Q: The target is a LysR family transcriptional regulator from Streptomycetaceae, possibly a single domain of it: MQKVSRTKNCLSRLRHLLQLPGHRNLSAAAASLDVKPGTLSHQLRCLETTVKFTLITHTNPLTSTSAGARFLAEAQLLIGLLDEMEPFTGPVPTTPPLDK

The starting binder is a nanobody: EVQLVESGGGLVQPGGSLRLSCAASGFNIVYHPVAWFRQAPGKEREGVSGINLVLVSTYYADSVKGRFTISSDNAKNTVYLQMNSLRPEDTAVYYCARDRLFRGDLLNEANYAYWGKGTLVTVSS

The predicted pose of the binder on its target:
């Protein structure tokens, strides 16, 4: 069984996943994210294959499935935490911030 | 730096409408629940409405249900509170707030870490 943390571009795919709810459909979400619809659809399928259940109900608007709601809530906390750690995920400074 | 800036407050007659805006910077509103709180003079701050965009869930205090609507424009990273059928008891300073990365009641003040300075709404003849 493969964990989501080991999928290609895991964080980028989770960020896109979290932005899907509320949009009219995948095409509208893709336009909002400035990503091709085929790319977004592929990313969603890969995540759902990895977790072995559907995450998104293709209704208008898009919502989480019942099985996916906890996953989306946990991913939201993860991405929110990572965004607060942004200095750790940015480029390493070429010089120390302060010299003594 | 996380910042929340409220705007849209003012003086309005009973029965009137206002729309408040909460412009967020330093975080993405999709990844953090955002809520409106209000504090009337001499009263404790109370939850008004909250939104979680990932779960597509909205919450309202009983006192404002049917009159207030929370919404967002994700491209502008902004949350709105549309206030209709305003009453004198809606007079307060309205604050928007971002969660403290804790799962809980969206209208519980303890679950919020970052606060705007507030915008005054006065409902009076």
């Amino acid at each position: 069984m493969q964990k989501v943390s080991r999928t290609k571009n895991c964080l980028s795919r989770l960020r896109h996943l979290l932005q899907l709810p509320g949009h009219r459909n995948l095409s509208a979400a893709a336009a909002s994210l400035d990503v091709k619809p085929g790319t977004l659809s592929h990313q969603l399928r890969c995540l759902e294959t990895t977790v072995k259940f559907t995450l998104i109900t293709h209704t208008n608007p898009l919502t989480s499935t019942s099985a996916g709601a906890r996953f989306l809530a946990e991913a939201q906390l993860l991405i929110g935490l990572l965004d607060e750690m942004e200095p750790f995920t940015g480029p390493v400074p070429t010089t120390p911030p302060l010299d003594k | 730096e996380v910042q929340l800036v409220e705007s849209g407050g003012g003086l309005v007659q009973p029965g009137g409408s206002l729309r408040l805006s909460c412009a967020a910077s330093g975080f993405n509103i999709v990844y953090h629940p955002v809520a409106w709180f209000r504090q009337a003079p001499g009263k404790e701050r109370e939850g008004v409405s909250g939104i979680n965009l990932v779960l597509v869930s909205t919450y309202y205090a009983d006192s404002v249900k049917g009159r207030f609507t929370i919404s967002s424009d994700n491209a502008k990273n902004t949350v709105y509170l549309q206030m209709n059928s305003l009453r004198p008891e809606d007079t307060a300073v309205y604050y928007c707030a971002r969660d403290r990365l804790f799962r809980g009641d969206l209208l519980n003040e303890a679950n919020y870490a970052y606060w705007g300075k507030g915008t005054l709404v006065t409902v009076s003849s």

How does it sit on the target?

A: All structures and binding outcomes here are computational estimates, and none has been measured. Numbering runs sequentially along each chain, with no antibody scheme.

In the binder's CDR1 loop, Val30 rests on target Gln19 and makes a backbone hydrogen bond to Gln76. Tyr31 lies against target Arg15, Leu18 and Ile79, and His32 against Gly80. In CDR2, Asn52 hydrogen-bonds to target Gln76, Val54 meets Leu18, Leu72 and Gln76, and Val56 covers Pro21. In CDR3, Arg98 forms a salt bridge with target Glu84, Leu101 contacts Gly80, Leu81 and Glu84, and Arg103 leans on Leu77. This is the first template, meaning the best design so far, on which each mutant is built and against which it is judged.

Q: Binder Leu55 grazes target Ala69 and Ala73, and Tyr114 just reaches target Glu84. Does L55I+Y114D reduce affinity?

A: Yes, predicted affinity drops sharply, and no reliable binding pose emerges. Asp114 may repel Glu84, or the branching of Ile55 may strain its loop, but the two effects can't be separated.

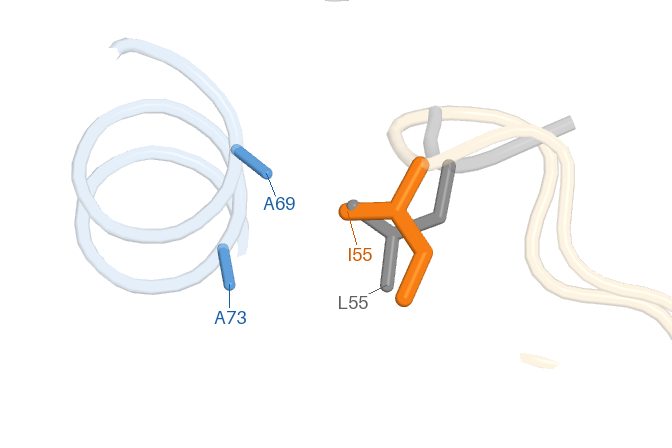
L55I beside target Ala69 and Ala73, with the old side chain gray, the new one orange and target residues blue. Here and below, any dashes link polar atoms that lie close in one sampled model; only those that persist from model to model count as bonds in the text.

Q: Would L55F+V56L hurt the binder's grip? It replaces that loosely placed Leu55 and the valine on target Pro21.

A: No, it is predicted to improve it, and this mutant becomes the template. Phe55 lies across target Ser64, Ala69, Leu72 and Ala73, while Leu56 covers Gly22 as well as Pro21. Binder Val54 trades its Leu72 contact for a backbone hydrogen bond to Ser64. Larger nonpolar side chains probably fill space left by these mostly small target residues, though neither mutation can take sole credit.

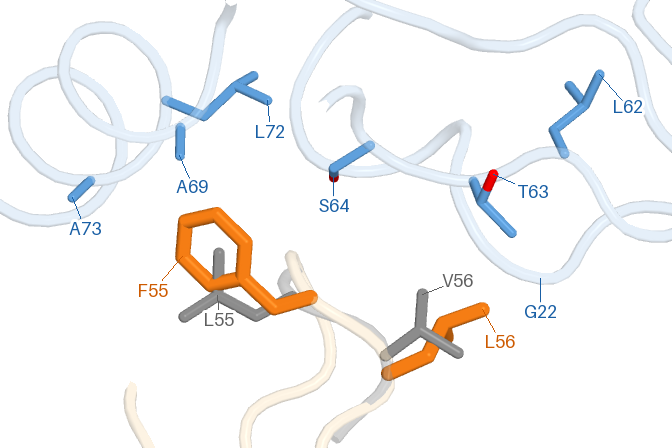
L55F+V56L with target Gly22, Ser64, Ala69, Leu72 and Ala73.

Q: Binder Leu53 only brushes target Pro21, while Phe55 has that broad patch. Does L53Q+F55M make it bind better?

A: No, it is predicted to bind worse. Gln53 stays marginal, and Met55 keeps only Ala69 and Ala73 of the patch. Binder Val30 and Val54 lose their backbone hydrogen bonds to the target. A flexible chain may seat the loop less well than a flat ring.

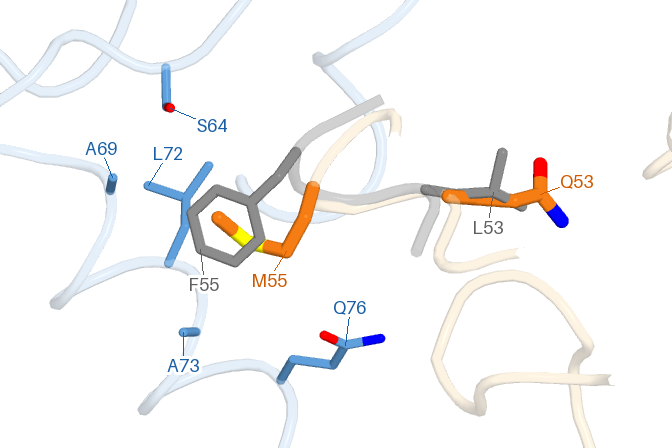
L53Q+F55M with target Ser64, Ala69, Leu72, Ala73 and Gln76.

Q: In the template, target Glu84 has a salt bridge from Arg98 and a hydrogen bond from Tyr114. Is R98Y+Y114W a gain, a loss or neutral?

A: A large predicted loss, with no dependable placement on the target. Removing both the positive charge and the hydroxyl that served Glu84 plausibly leaves that acid poorly partnered.

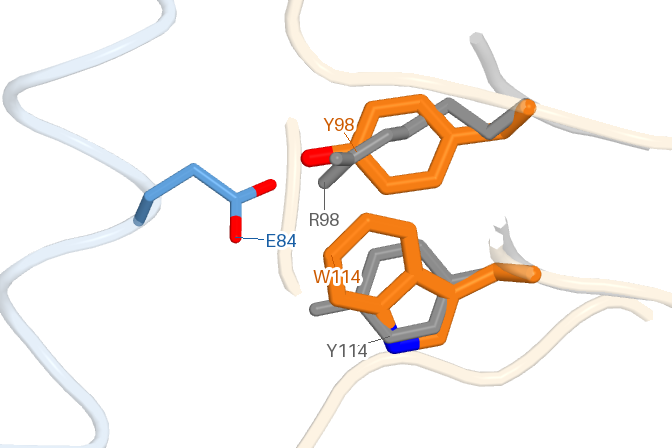
R98Y+Y114W laid onto the template's pose beside target Glu84.

Q: Binder Asn28 skims target Gln19 and Asp83, and Pro33 skims Gln76. Does N28Q+P33Q lower affinity?

A: Yes, computed affinity falls steeply, and the pose becomes uncertain. Such faint contacts don't explain it. Perhaps the proline helps hold CDR1 in shape.

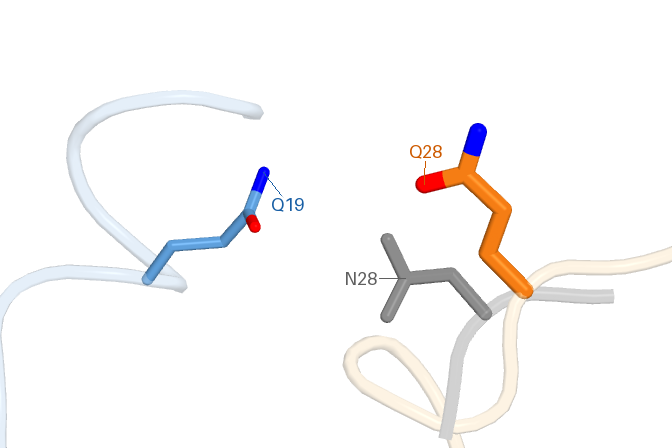
N28Q beside target Gln19.

Q: Binder Tyr31 lies on target Arg15, Leu18, Gln19 and Ile79, hydrogen-bonding to Gln19 and the Arg15 backbone. Asn52 bonds to target Gln76. Would Y31L+N52Y hurt the grip?

A: Yes, it is expected to weaken binding greatly, and no convincing complex forms. Leucine may cover too little of the ring's site, or Tyr52 may crowd Gln76.

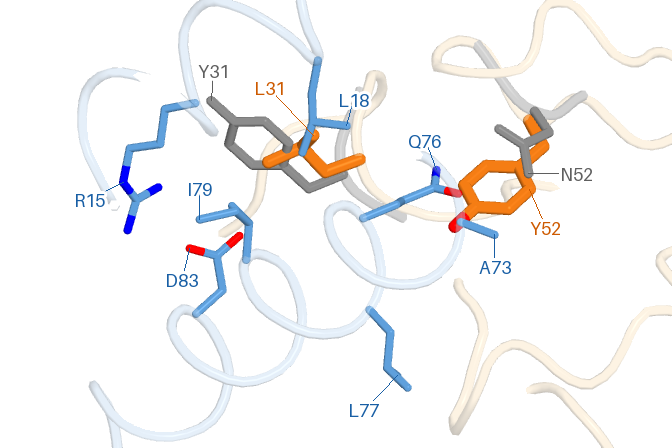
Y31L+N52Y overlaid on the template's pose, with target Arg15, Leu18, Gln76 and Ile79.

Q: Binder Val54 sits against target Leu18 and Gln76, and Leu101 currently against Leu81. Does V54T+L101I improve binding?

A: No, modelled binding is far worse, without a trustworthy pose. Both mutations preserve size, but threonine brings a hydroxyl toward nonpolar Leu18, which could be costly. Isoleucine's different branching may also contribute.

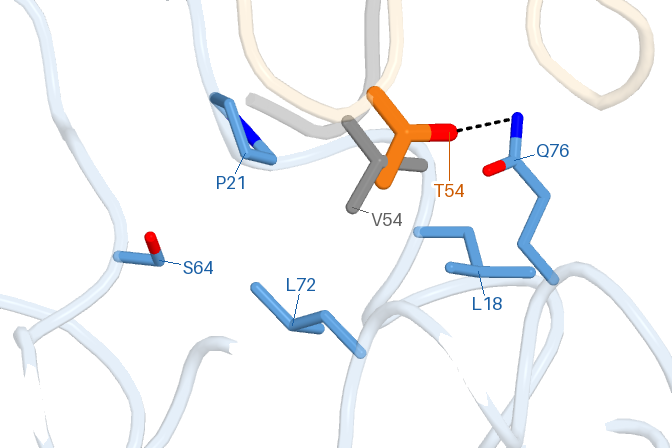
V54T among target Leu18, Pro21, Ser64, Leu72 and Gln76.

Q: Y31F+L56E removes the binder's hydrogen-bonding Tyr31 hydroxyl and replaces the leucine over target Pro21 and Gly22. Gain, loss or neutral?

A: Loss, by a wide predicted margin, and the binder's position is unresolved. Proline and glycine offer no countercharge for glutamate, although this mutant alone can't rule out the missing hydroxyl as the cause.

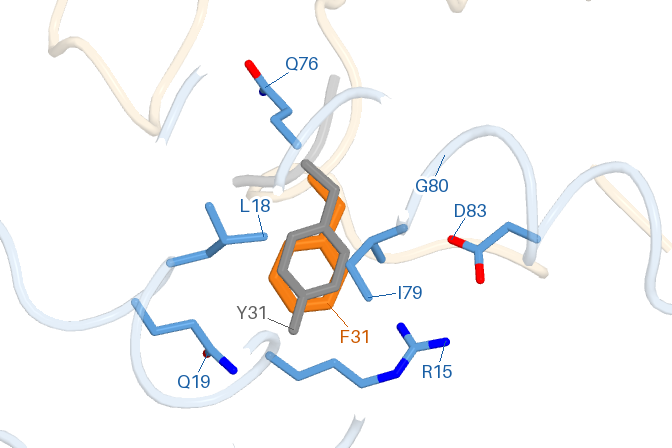
Y31F with target Arg15, Leu18, Gln19 and Ile79.

Q: Binder Phe27 lightly touches target Asp83, and Tyr31 spans target Arg15 to Ile79 across two helices. Does F27Y+Y31S reduce affinity?

A: Yes, predicted affinity decreases greatly, with no credible docking. Serine is probably too small to bridge those helices, though Tyr27 may share the blame.

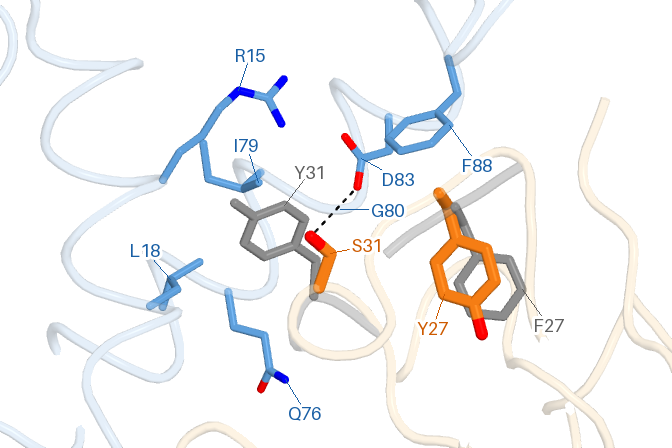
F27Y+Y31S with target Arg15, Leu18, Ile79, Asp83 and Phe88.

Q: Would Y31S+L56Y loosen the grip? It pairs the same serine with a tyrosine in place of the leucine on target Pro21 and Gly22.

A: Yes, computed binding is much weaker, again with no settled pose. Both serine mutants fare badly, which fits a need for bulk at binder position 31, but neither isolates it.

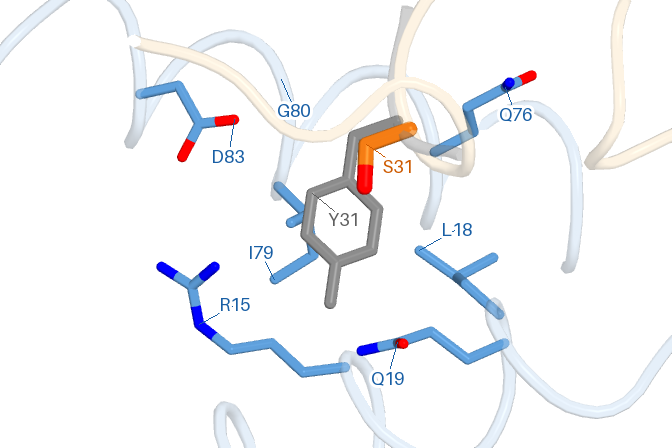
Y31S placed on the template's pose near target Arg15, Leu18, Gln19 and Ile79.

Q: F55L+L101G shrinks the ring on the target's Ala69 patch and removes the side chain on target Leu81. Does it bind better?

A: No, predicted binding stays about the same, so the template stands. Leu55 holds only target Ala73, Gly101 grazes Leu77, and the hydrogen bonds to Ser64 and the Arg15 backbone disappear. The thinner contacts don't explain the steady result, but Leu101 appears dispensable in this pairing.

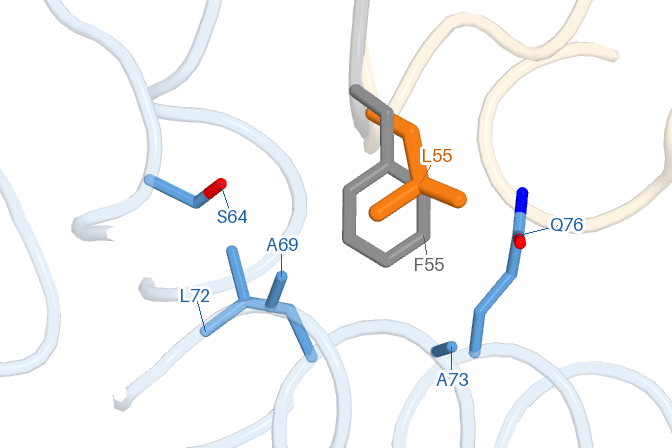
F55L facing target Ser64, Ala69, Leu72 and Ala73.

Q: Binder Val54 contacts target Leu18 and Gln76, while Phe102 hardly reaches Gln76. How would you label V54A+F102M: gain, loss or neutral?

A: A large computed loss. Ala54 keeps Gln76 but loses Leu18, and Met102 only brushes target Leu77. Binder Tyr31 and Phe55 also shed contacts. Together with the threonine mutant, this suggests that valine's full nonpolar side chain helps seat the binder.

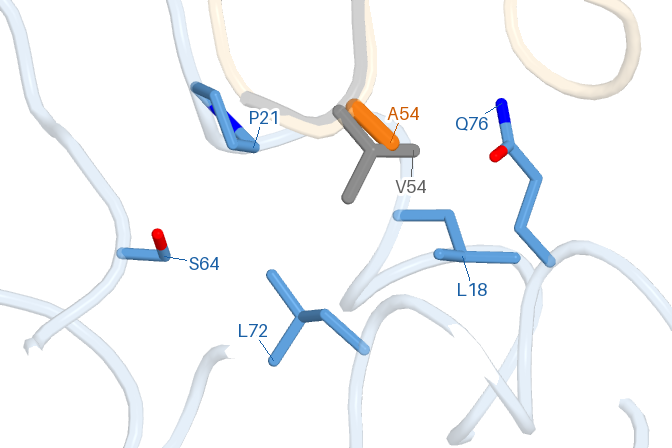
V54A among target Leu18, Ser64, Leu72 and Gln76.

Q: F27L+F55Y changes the binder's ring near target Asp83 and its ring on Ser64, Ala69, Leu72 and Ala73. Does affinity fall?

A: Yes, steeply in the prediction, and no clear binding mode remains. The mostly nonpolar patch may not accommodate a hydroxyl, or Phe27 may support CDR1 from within.

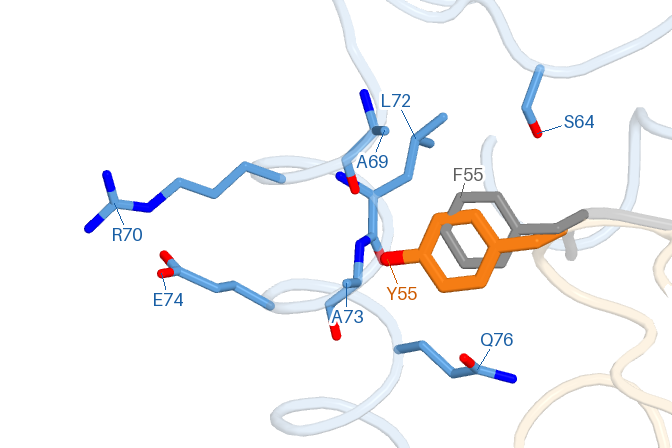
F55Y laid onto the template's pose near target Ser64, Ala69, Leu72 and Ala73.

Q: Binder Tyr31 hydrogen-bonds to target Arg15 and Gln19, and Tyr114 to Glu84. Would Y31F+Y114K hurt the grip?

A: No, it is predicted to strengthen it, and this becomes the template. Phe31 still lies on target Arg15, Leu18, Gln19 and Ile79, so the hydroxyl seems unnecessary. That points to Glu56 as the likelier problem in Y31F+L56E. Lys114 scarcely touches Glu84, though its charge may attract the acid from a distance. The contacts alone don't account for the gain.

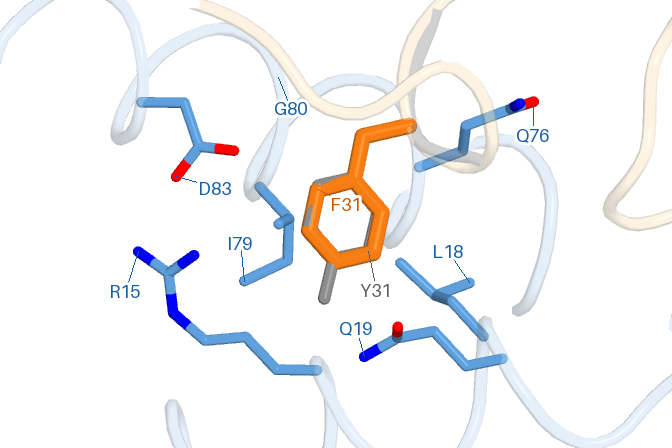
Y31F against target Arg15, Leu18, Gln19 and Ile79.

Q: Binder Asn52 bonds to target Gln76, and Arg103 rests on Leu77. Does N52Y+R103V make binding better?

A: No, it is modelled as far worse, with no reliable pose. Both mutants carrying Tyr52 fare badly, consistent with Gln76 preferring a small polar partner. Valine may also be too short to reach Leu77.

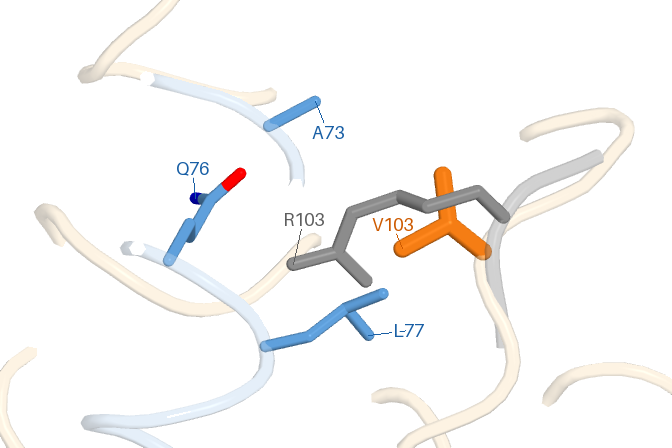
R103V overlaid on the template's pose beside target Ala73, Gln76 and Leu77.

Q: Binder Leu53 sits at the edge of target Pro21, and Leu56 covers Pro21 and Gly22. Is L53R+L56F a gain, a loss or neutral?

A: A large predicted loss. Arg53 adds a hydrogen bond to the Pro21 backbone, and Phe56 keeps leucine's contacts. However, binder Val54 loses its bond to target Ser64, and Phe55 stops resting on that serine. The bulkier pair may nudge CDR2 out of place.

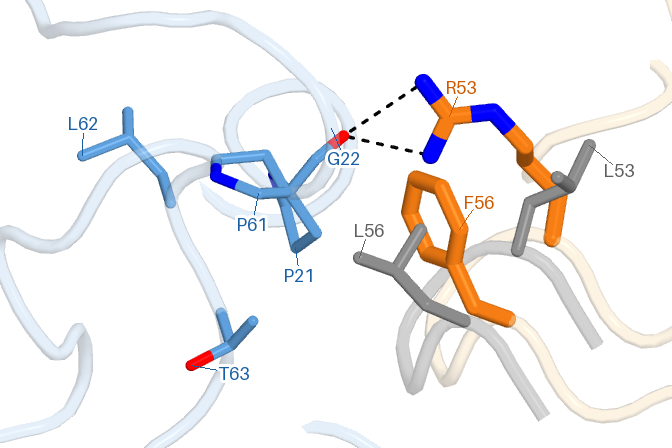
L53R+L56F with target Pro21, Gly22, Pro61, Leu62 and Thr63.

Q: Binder His32 now lies on target Gly80 and hydrogen-bonds to its backbone, while Leu101 meets Gly80, Leu81 and Glu84. Does H32N+L101I reduce affinity?

A: Yes, expected affinity is much lower. Asn32 only grazes Gly80, Ile101 makes no lasting contact, and binder Val54 loses its bond to Ser64. Glycine leaves the helix surface open, which probably suits histidine's ring. Since Gly101 was tolerated earlier, any harm from Ile101 may come from its shape more than from lost contact.

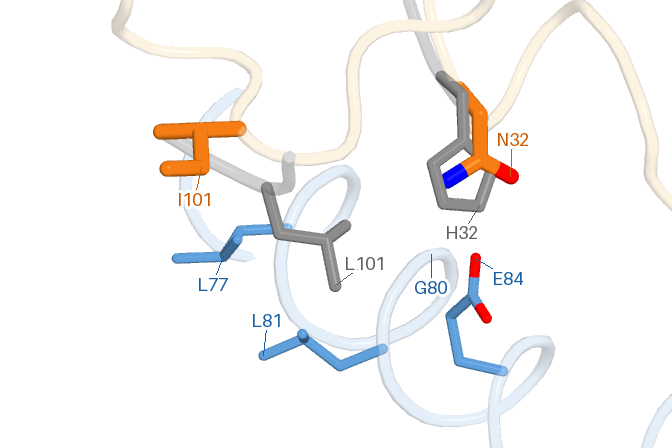
H32N+L101I with target Leu77, Gly80, Leu81 and Glu84.

Q: Would F31M+L56I weaken the hold? It replaces the ring on target Arg15, Leu18, Gln19 and Ile79, and the leucine on Pro21 and Gly22.

A: Yes, predicted binding weakens greatly. Met31 keeps the same neighbors and adds a backbone hydrogen bond to target Gln76, but Ile56 loses Gly22. Binder His32 and Val54 also lose their hydrogen bonds to Gly80 and Ser64. Shape seems to matter here beyond nonpolar character.

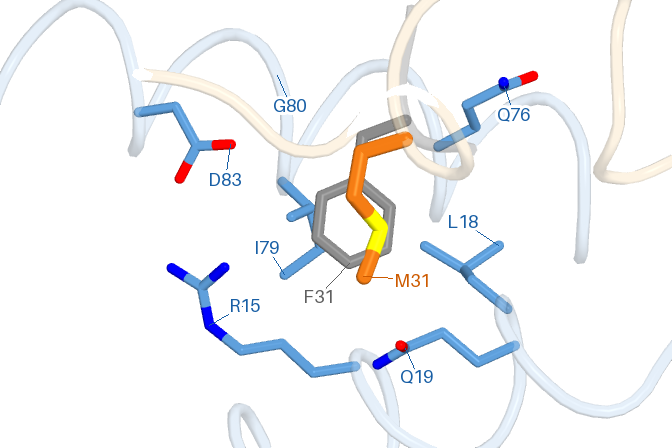
F31M with target Arg15, Leu18, Gln19, Gln76 and Ile79.

Q: Which design comes out best overall?

A: The one carrying Y31F+L55F+V56L+Y114K, which has a confidently modelled interface and is predicted to bind far better than the start: EVQLVESGGGLVQPGGSLRLSCAASGFNIVFHPVAWFRQAPGKEREGVSGINLVFLSTYYADSVKGRFTISSDNAKNTVYLQMNSLRPEDTAVYYCARDRLFRGDLLNEANYAKWGKGTLVTVSS

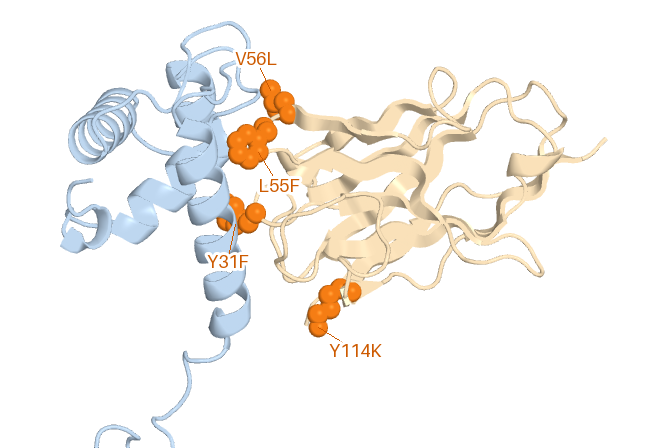
The whole final complex, with the target pale blue, the binder pale orange and side chains that differ from the start as orange spheres.

Q: What does this target want from a binder?

A: The predictions favor closely fitted nonpolar side chains: Phe31 on target Arg15, Leu18, Gln19 and Ile79, Val54 against Leu18, Phe55 across Ser64, Ala69, Leu72 and Ala73, and Leu56 over Pro21 and Gly22. They also favor keeping His32 on target Gly80, a small polar Asn52 for Gln76, and positive charge near Glu84, from Arg98 and perhaps Lys114. Binder Leu101 looks less essential.

Because the mutations come in pairs, the warnings are inferences. The predictions discourage small or nonaromatic residues at binder position 31, bulk at 52, a smaller or polar residue at 54, a hydroxyl on the ring at 55, charge or aromatic bulk at 56, and an acid near target Glu84.